Q: The target is a MaoC-like domain-containing protein from Actinomycetota.

Target sequence: MPSLVKHCTMTSMVAYAGATWDWHRIHYENEYVKARGIDYPVVDGQVFGAYAVQAIQDWLGSKAFVSSLDFRFTQLVYANEIVRCDGEIIKVSDEGLSIDMKVAVIDSTGNIIRVVVEPMSAIVLWQD

Starting nanobody, numbered sequentially along its chain: EVQLVESGGGLVQAGGSLRLSCVASGIASLSPAMAWYRQPPGNERDWVATIVGDHTAYADSVKGRFTVSRDNAKNTLYLQMNSLEPEDTATYYCWDIKNDIWGQGTLVTVSS

The two are predicted to dock like this:
């Protein structure tokens, strides 16, 4: 399964807040987060579900339906960090695929700094 | 018993082209969900291209140079490889995703 890399820019974080209508100040307001001892706004963890679906659909197209996606956050992601969504196929059947996935913050050379979403499990069903 | 057989590999100069073929042996047809993977010497198997019905997708390293296609009348999956680079040197495998069948591979060597 191919990896998906996303640069979590402030622009993308504000766009996500607009798309979901989730305007919690921790995600976009510098003075709010600094007052709480946090240096930078925090990426909305719900977006990592969207990244997982995007990675699968870029790979397999519209005939691959993500019927189940279950994941757990383990660490925060901050503005301007780069994340990579990776997956390993653990089961193949004539009906679909089961994929174990993770999201990690990476450095400029692609080395994993920390894992921020694991476990993440996707069930994919083939569509007609 | 259904088996996938790749062919068309060989030695080619940098900038050259090859077309790989993957044919199902037996009575089964290729599924609508097929992929090409490659394994460079001493490395893990990497994704190259996917075809699912009319959908095609490519690894960034091969976009614009490689084309996956199929001929249903011949029960054959193709990988057209253009503008080959030494980094494309690998054993190339076809994979029937729906039936979980891998071919045995065909070696491609790109010399500089």
């Amino acid at each position: 399964m191919p990896s998906l890399v996303k640069h979590c820019t402030m622009t993308s974080m504000v766009a996500y807040a607009g798309a979901t209508w989730d305007w919690h100040r921790i995600h976009y307001e510098n003075e709010y987060v600094k007052a709480r001892g946090i240096d930078y706004p925090v990426v909305d963890g719900q977006v990592f579900g969207a990244y997982a679906v995007q990675a699968i659909q870029d790979w397999l197209g519209s005939k691959a339906f993500v019927s189940s996606l279950d994941f757990r956050f383990t660490q925060l992601v901050y503005a301007n960090e780069i994340v990579r969504c990776d997956g390993e196929i653990i089961k193949v059947s004539d009906e679909g695929l089961s994929i174990d996935m993770k999201v990690a913050v990476i450095d400029s050379t692609g080395n994993i700094i920390r894992v921020v979403v694991e476990p993440m499990s996707a069930i994919v069903l083939w569509q007609d | 018993e259904v088996q996938l057989v790749e062919s068309g590999g060989g030695l080619v100069q940098a900038g050259g082209s090859l077309r790989l073929s993957c044919v199902a042996s037996g009575i089964a047809s290729l599924s609508p969900a097929m992929a090409w993977y490659r394994q460079p010497p001493g490395n893990e198997r990497d994704w190259v291209a996917t075809i699912v019905g009319d959908h095609t997708a490519y690894a960034d390293s091969v976009k614009g140079r490689f084309t996956v296609s199929r001929d249903n009348a011949k029960n054959t999956l193709y990988l057209q490889m253009n503008s080959l680079e030494p980094e494309d040197t690998a054993t190339y495998y076809c994979w029937d995703i729906k039936n979980d069948i891998w071919g045995q591979g065909t070696l491609v060597t790109v010399s500089s």

A: All structures and outcomes here are computed, and none is measured experimentally.

Q: The first replacement is K98G, in the binder's CDR3. The lysine only grazes target V92, S93, D94 and W126. Is this design predicted to bind more strongly or more weakly than the start, our reference?

A: Far more weakly. No reliable pose emerges. Glycine removes a positive charge near target D94 and loosens the backbone, and either could matter. The reference stays.

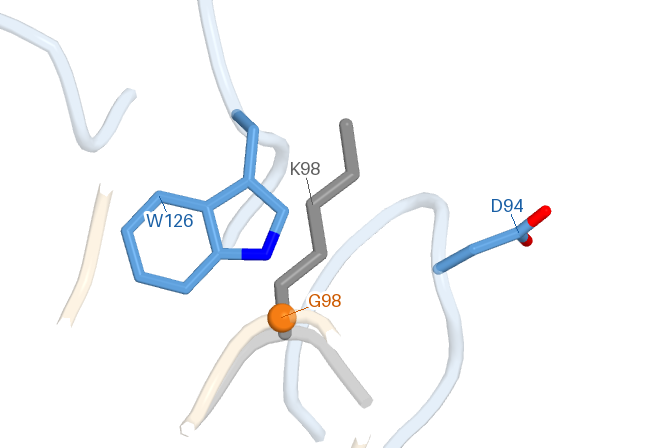
K98G overlaid on the reference pose near target D94 and W126, with the old side chain gray, the new one orange and target residues blue. Dashes in these pictures mark polar contacts in a single prediction; the text follows the consensus of the predictions, so the two can differ.

Q: Next is A57Y in CDR2, where alanine brushes target D58 and W59. Is the prediction better, worse or a tie?

A: Much worse, so alanine stays. The binder cannot be placed with confidence, perhaps because tyrosine is too bulky so close to the target helix.

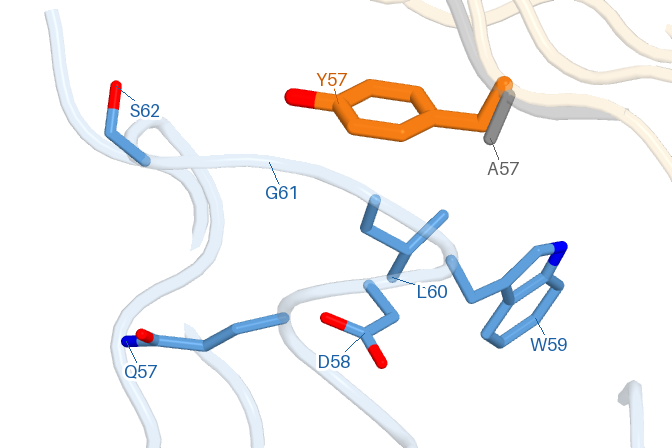
A57Y overlaid on the reference pose, beside target Q57 through S62.

Q: Binder V52, in CDR2, rests against target L60. Does V52L leave predicted binding increased, decreased or unchanged?

A: Sharply decreased, with no dependable pose. Both residues are hydrophobic, so leucine's extra size or different branching is the likelier problem. Valine stays.

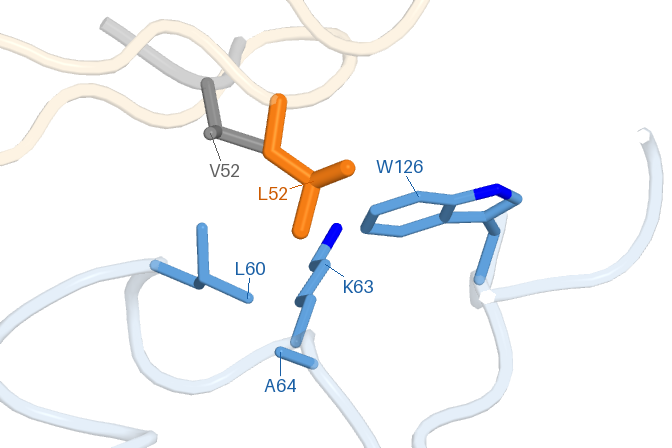
V52L with target L60, K63, A64 and W126.

Q: One design combines A28S in CDR1 with I97F, K98G and N99R in CDR3. Binder I97 contacts target L97 and W126, K98 skims the area around target D94, and A28 and N99 have no steady partner. Good or bad for predicted binding?

A: Very bad, and none is kept. No convincing complex forms. K98G is damaging alone and may suffice to explain this, so the others cannot be judged.

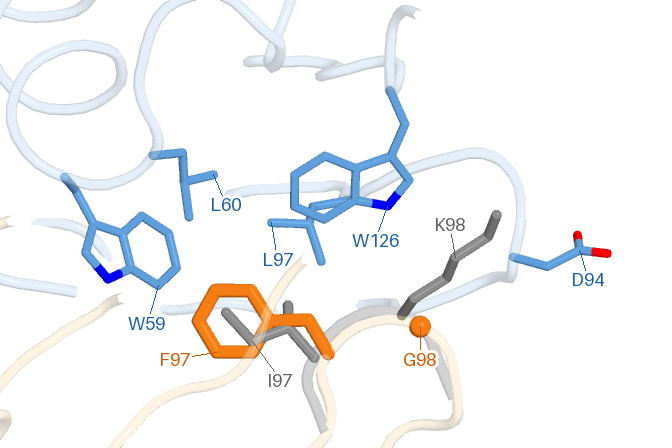
I97F and K98G overlaid on the reference pose, with target W59, L60, D94, L97 and W126.

Q: K98I puts a branched hydrocarbon where the binder's lysine lightly meets target D94 and W126. Is modelled binding preserved?

A: No, it is greatly reduced, and lysine stays. The pose is uncertain, as with glycine, which suggests that bulk cannot substitute for lysine's reach or charge.

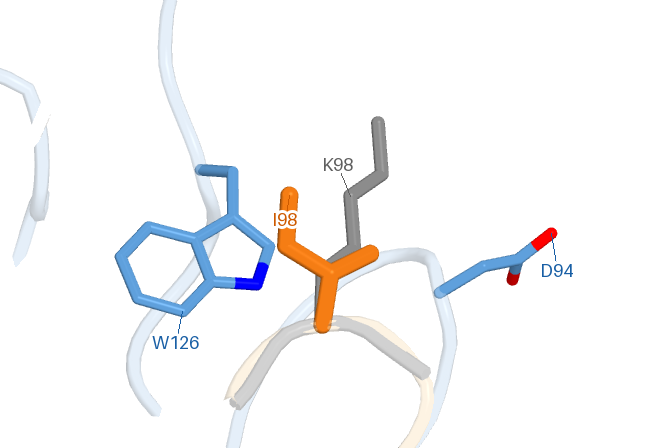
K98I overlaid on the reference pose, near target D94 and W126.

Q: Binder D100, in CDR3, lies against V92 on a target strand. What is the expected effect of D100N?

A: It is expected to enhance binding, and this design becomes the reference. Asparagine touches the same V92, so the contacts do not explain the gain. Possibly a neutral amide is easier to hold against a hydrophobic residue than a charged carboxylate.

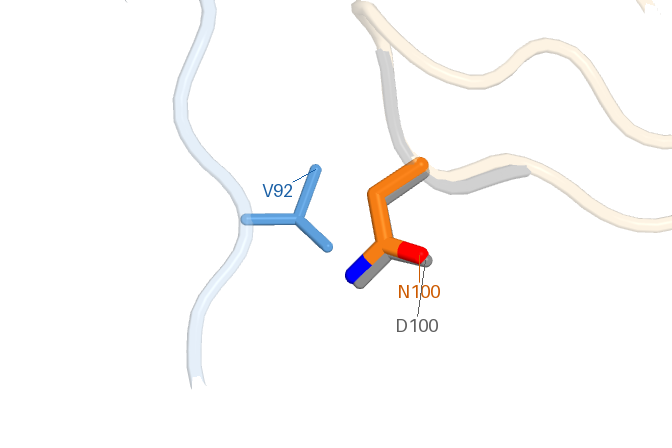
D100N beside target V92.

Q: In this reference, binder K98 leans on target W126. Is K98M predicted to make a stronger binder or a weaker one?

A: A much weaker one, without a trustworthy pose, so it is dropped. Methionine is long and flexible like lysine but uncharged, which points to the charged tip as the feature all these replacements lack.

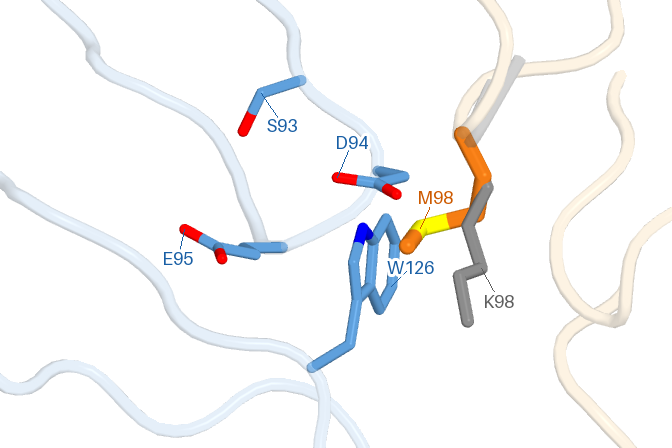
K98M overlaid on the reference pose, with target S93, D94, E95 and W126.

Q: Now come P32D, V52I, N99R and N100D together. Binder V52 touches target L60 and N100 touches target V92, while P32 in CDR1 and N99 make no lasting contact. Does the prediction come out better, worse or tied?

A: Far worse, and the reference holds. The binder finds no clear placement. N100D undoes the earlier gain, but the blame cannot be divided among the replacements.

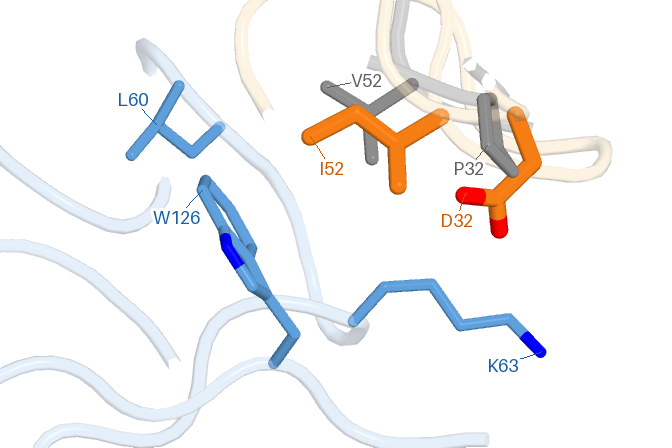
V52I and P32D with target L60, K63 and W126.

Q: Take V52I alone, at that contact with target L60. Does computed binding rise, fall or hold?

A: It falls steeply, again without a reliable pose, and valine stays. Isoleucine keeps valine's branching and adds just one carbon, so space here appears tight.

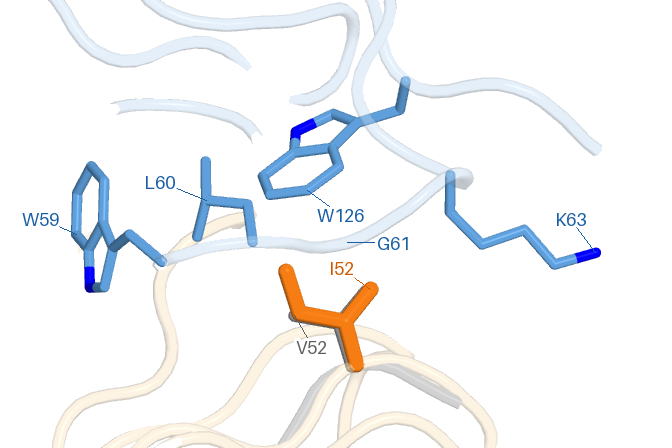
V52I overlaid on the reference pose, with target W59, L60, G61, K63 and W126.

Q: Binder H55, in CDR2, hydrogen-bonds to the backbone of target D58 and G61 and sits against L60 and G61. Is H55M good or bad for expected binding?

A: Very bad, so it is not kept. No credible pose remains. A flexible methionine may be a poor substitute for a flat ring at the end of this target helix.

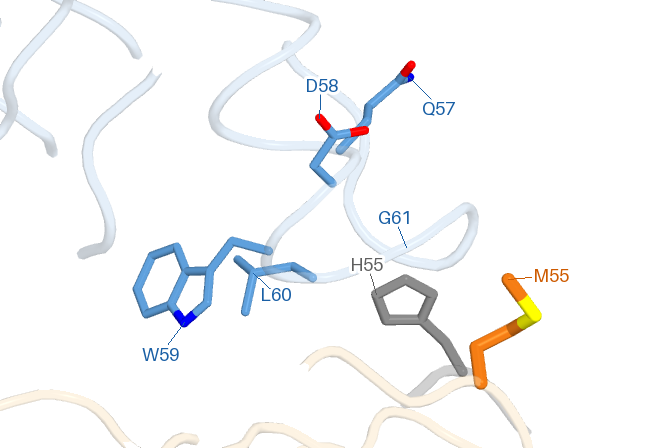
H55M overlaid on the reference pose, beside target Q57 through G61.

Q: Another design has A33P, T50I, H55N and I97M. Binder A33 touches target W126, T50 contacts and hydrogen-bonds to target W59, H55 holds the helix end, and I97 meets target L97 and W126. Does predicted binding hold up?

A: No, it is reduced, and the reference stays. The binder docks differently: P33 meets target I89, I50 meets V92 and W126, and N55 grazes V92. Binder M97 lies against target W59 and I89, with a backbone hydrogen bond to W59. Losing the threonine's hydroxyl may encourage the move, but no replacement is isolated.

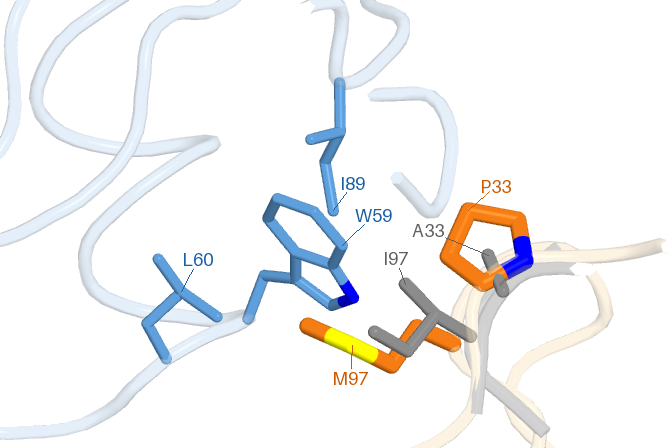
I97M and A33P with target W59, L60 and I89, the old binder overlaid on the new pose.

Q: What effect is expected from A33F, T50I, H55V and N100M? The old residues contact target W126, W59, the helix end around G61, and V92, respectively.

A: They are expected to diminish binding greatly, and all are dropped. The complex has no well-defined pose. Added bulk and lost hydrogen bonds are plausible causes that this design cannot separate.

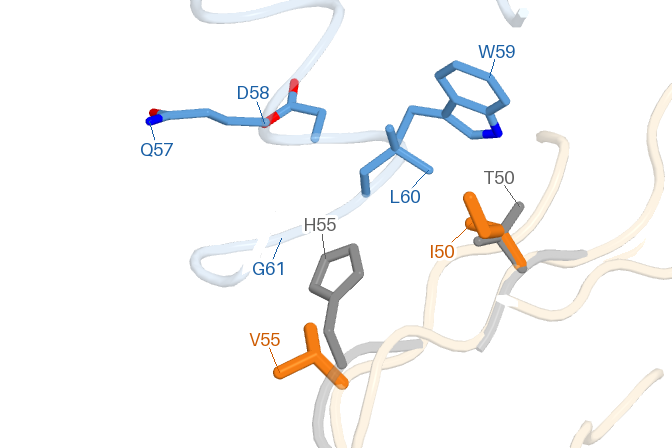
H55V and T50I overlaid on the reference pose, beside target Q57 through G61.

Q: H55F keeps a ring against target L60 and G61, but one unable to form histidine's hydrogen bonds to the D58 and G61 backbone. Is the modelled binder stronger or weaker?

A: Stronger, and H55F joins D100N in the reference. Phenylalanine contacts target W59, L60 and G61, suggesting that ring packing can outweigh those bonds. Binder T50 trades its earlier contacts with target W59 for a hydrogen bond to that residue's backbone and contact with L60. Binder V52 gains target W126, while I97 loses target L97.

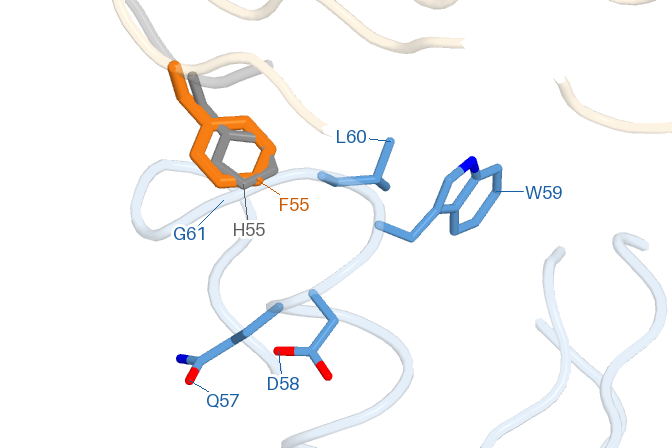
H55F beside target Q57 through G61.

Q: With binder V52 now against target W126, is V52L predicted to be better, worse or a tie?

A: Far worse, so valine stays. Leucine reaches target K63 as well as W126, but binder A33 loses its contact with W126. The larger side chain may wedge that neighbor away.

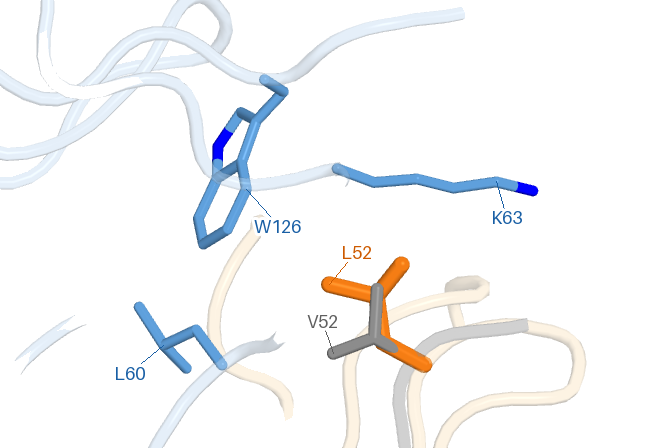
V52L with target L60, K63 and W126.

Q: Binder I97 also rests on target W126. Does I97M alone increase predicted binding, decrease it or leave it unchanged?

A: It decreases it greatly and is not kept. No dependable pose results. In these surroundings, the stiffer, branched isoleucine may support the tryptophan better.

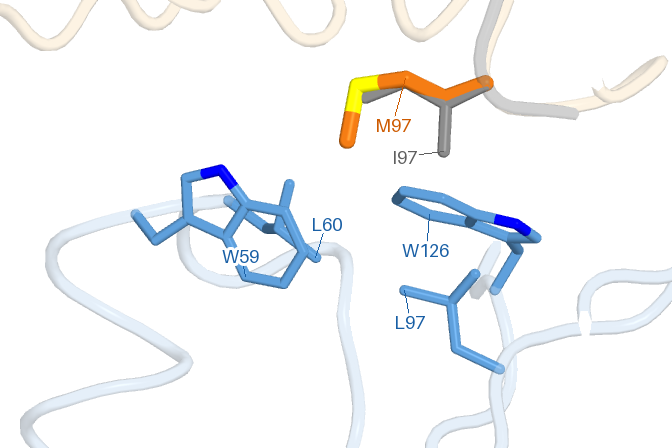
I97M overlaid on the reference pose, with target W59, L60, L97 and W126.

Q: Consider V52I, F55M, W95F and N100T. Binder V52 contacts target W126, F55 covers target W59 through G61, W95 in CDR3 meets target I89, and N100 meets target V92. Good or bad for modelled binding?

A: Very bad, leaving the reference unchanged. The pose changes, with binder I52 against target W59, I89, V92, L97 and W126, and M55 on I89. Binder F95 has no steady partner, and T100 only brushes target K63. The enlarged residue 52 may disfavor the earlier arrangement, though the other replacements could contribute.

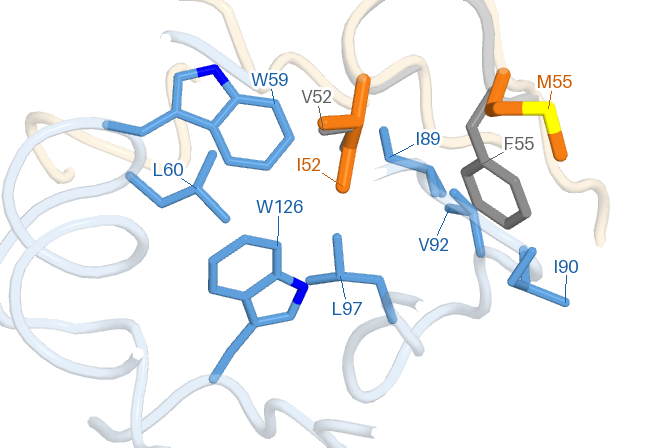
V52I and F55M near target W59, I89, V92, L97 and W126, the old binder overlaid on the new pose.

Q: Next are F55V, A57S, I97M and N99R. Binder F55 covers target W59 through G61, A57 grazes target D58 and W59, I97 touches target W126, and N99 has no steady contact. Is predicted binding preserved?

A: Preserved and improved, so all four enter the reference. Binder V55 contacts target K63, S57 hydrogen-bonds to the target G61 backbone, and M97 spans target L60 and W126. R99 has no steady partner either. Elsewhere, binder P32 gains target D128, K98 settles against target D94, and framework Y37 hydrogen-bonds to target W59.

Since I97M alone is harmful, the replacements probably depend on each other. A smaller residue 55 and a small hydrogen-bonding residue 57 may let the binder settle so that methionine fits.

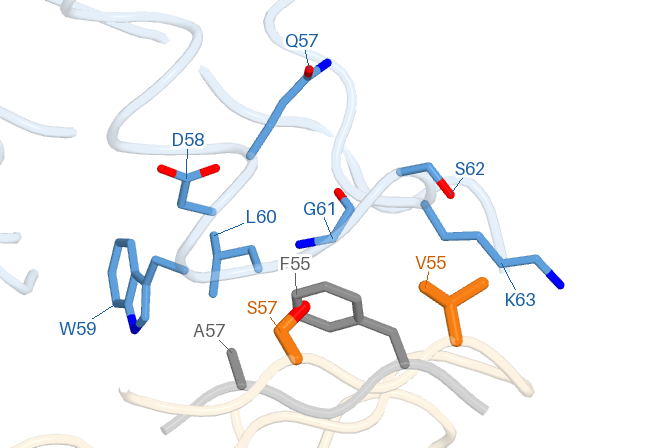
F55V and A57S beside target Q57 through K63.

Q: Binder N100 still lies against target V92. What is N100L expected to do?

A: Diminish binding greatly, so asparagine stays. Leucine keeps the V92 contact, and binder V55 and M97 gain target G61 and W59, respectively. However, target D128 loses both its contact with binder P32 and its salt bridge with K98. Leucine may shift the binder away from that end of the target chain.

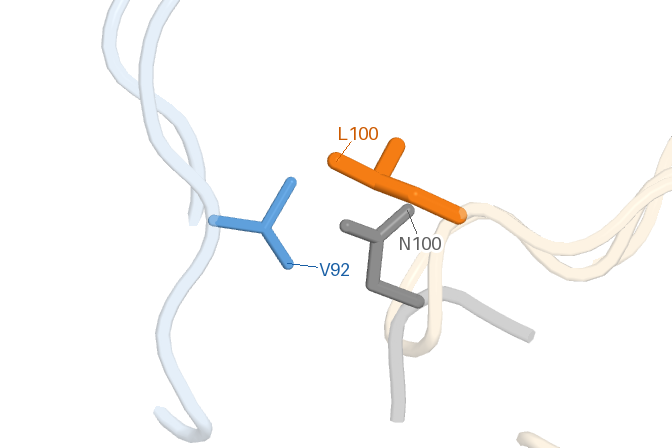
N100L beside target V92.

Q: Which design is best overall?

A: The one carrying H55V, A57S, I97M, N99R and D100N relative to the start. It is predicted to bind far better than the starting nanobody, with a confidently modelled interface.

Final sequence: EVQLVESGGGLVQAGGSLRLSCVASGIASLSPAMAWYRQPPGNERDWVATIVGDVTSYADSVKGRFTVSRDNAKNTLYLQMNSLEPEDTATYYCWDMKRNIWGQGTLVTVSS

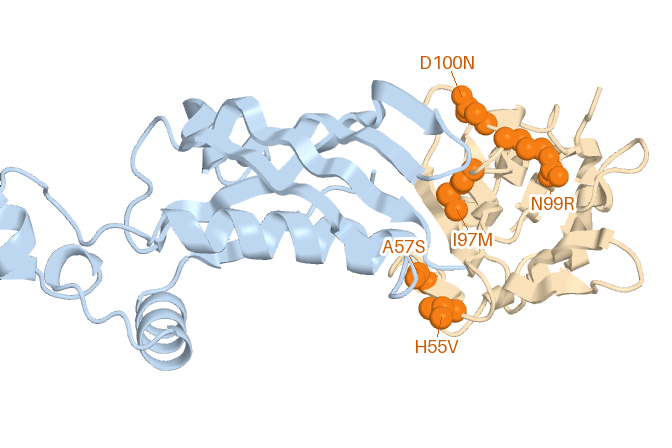
The whole final complex, with the target pale blue, the binder pale orange and side chains that differ from the start as orange spheres.

Q: What does this target want from a binder?

A: The predictions favor closely fitted hydrophobic contacts. Binder A33, V52 and M97 gather around target W126, and M97 also reaches L60. Framework W47 covers target P2 and W59, and binder W95 meets target I89.

Polar groups complete the fit. Binder Y37 hydrogen-bonds to target W59, while the small T50 and S57 bond to the backbone of target W59 and G61. Binder D54 forms a salt bridge with target K63. Binder K98 forms another with target D128 and pairs backbone to backbone with D94. Against target V92, position 100 favors neutral, polar asparagine over aspartate or leucine.

Binder positions 55 and 97 depend on context: phenylalanine works with isoleucine, while valine and methionine are favored together in the design carrying S57 and R99. The predictions argue against enlarging V52, placing tyrosine at 57 or methionine at 55, and giving up the lysine at 98, even when its contacts look slight.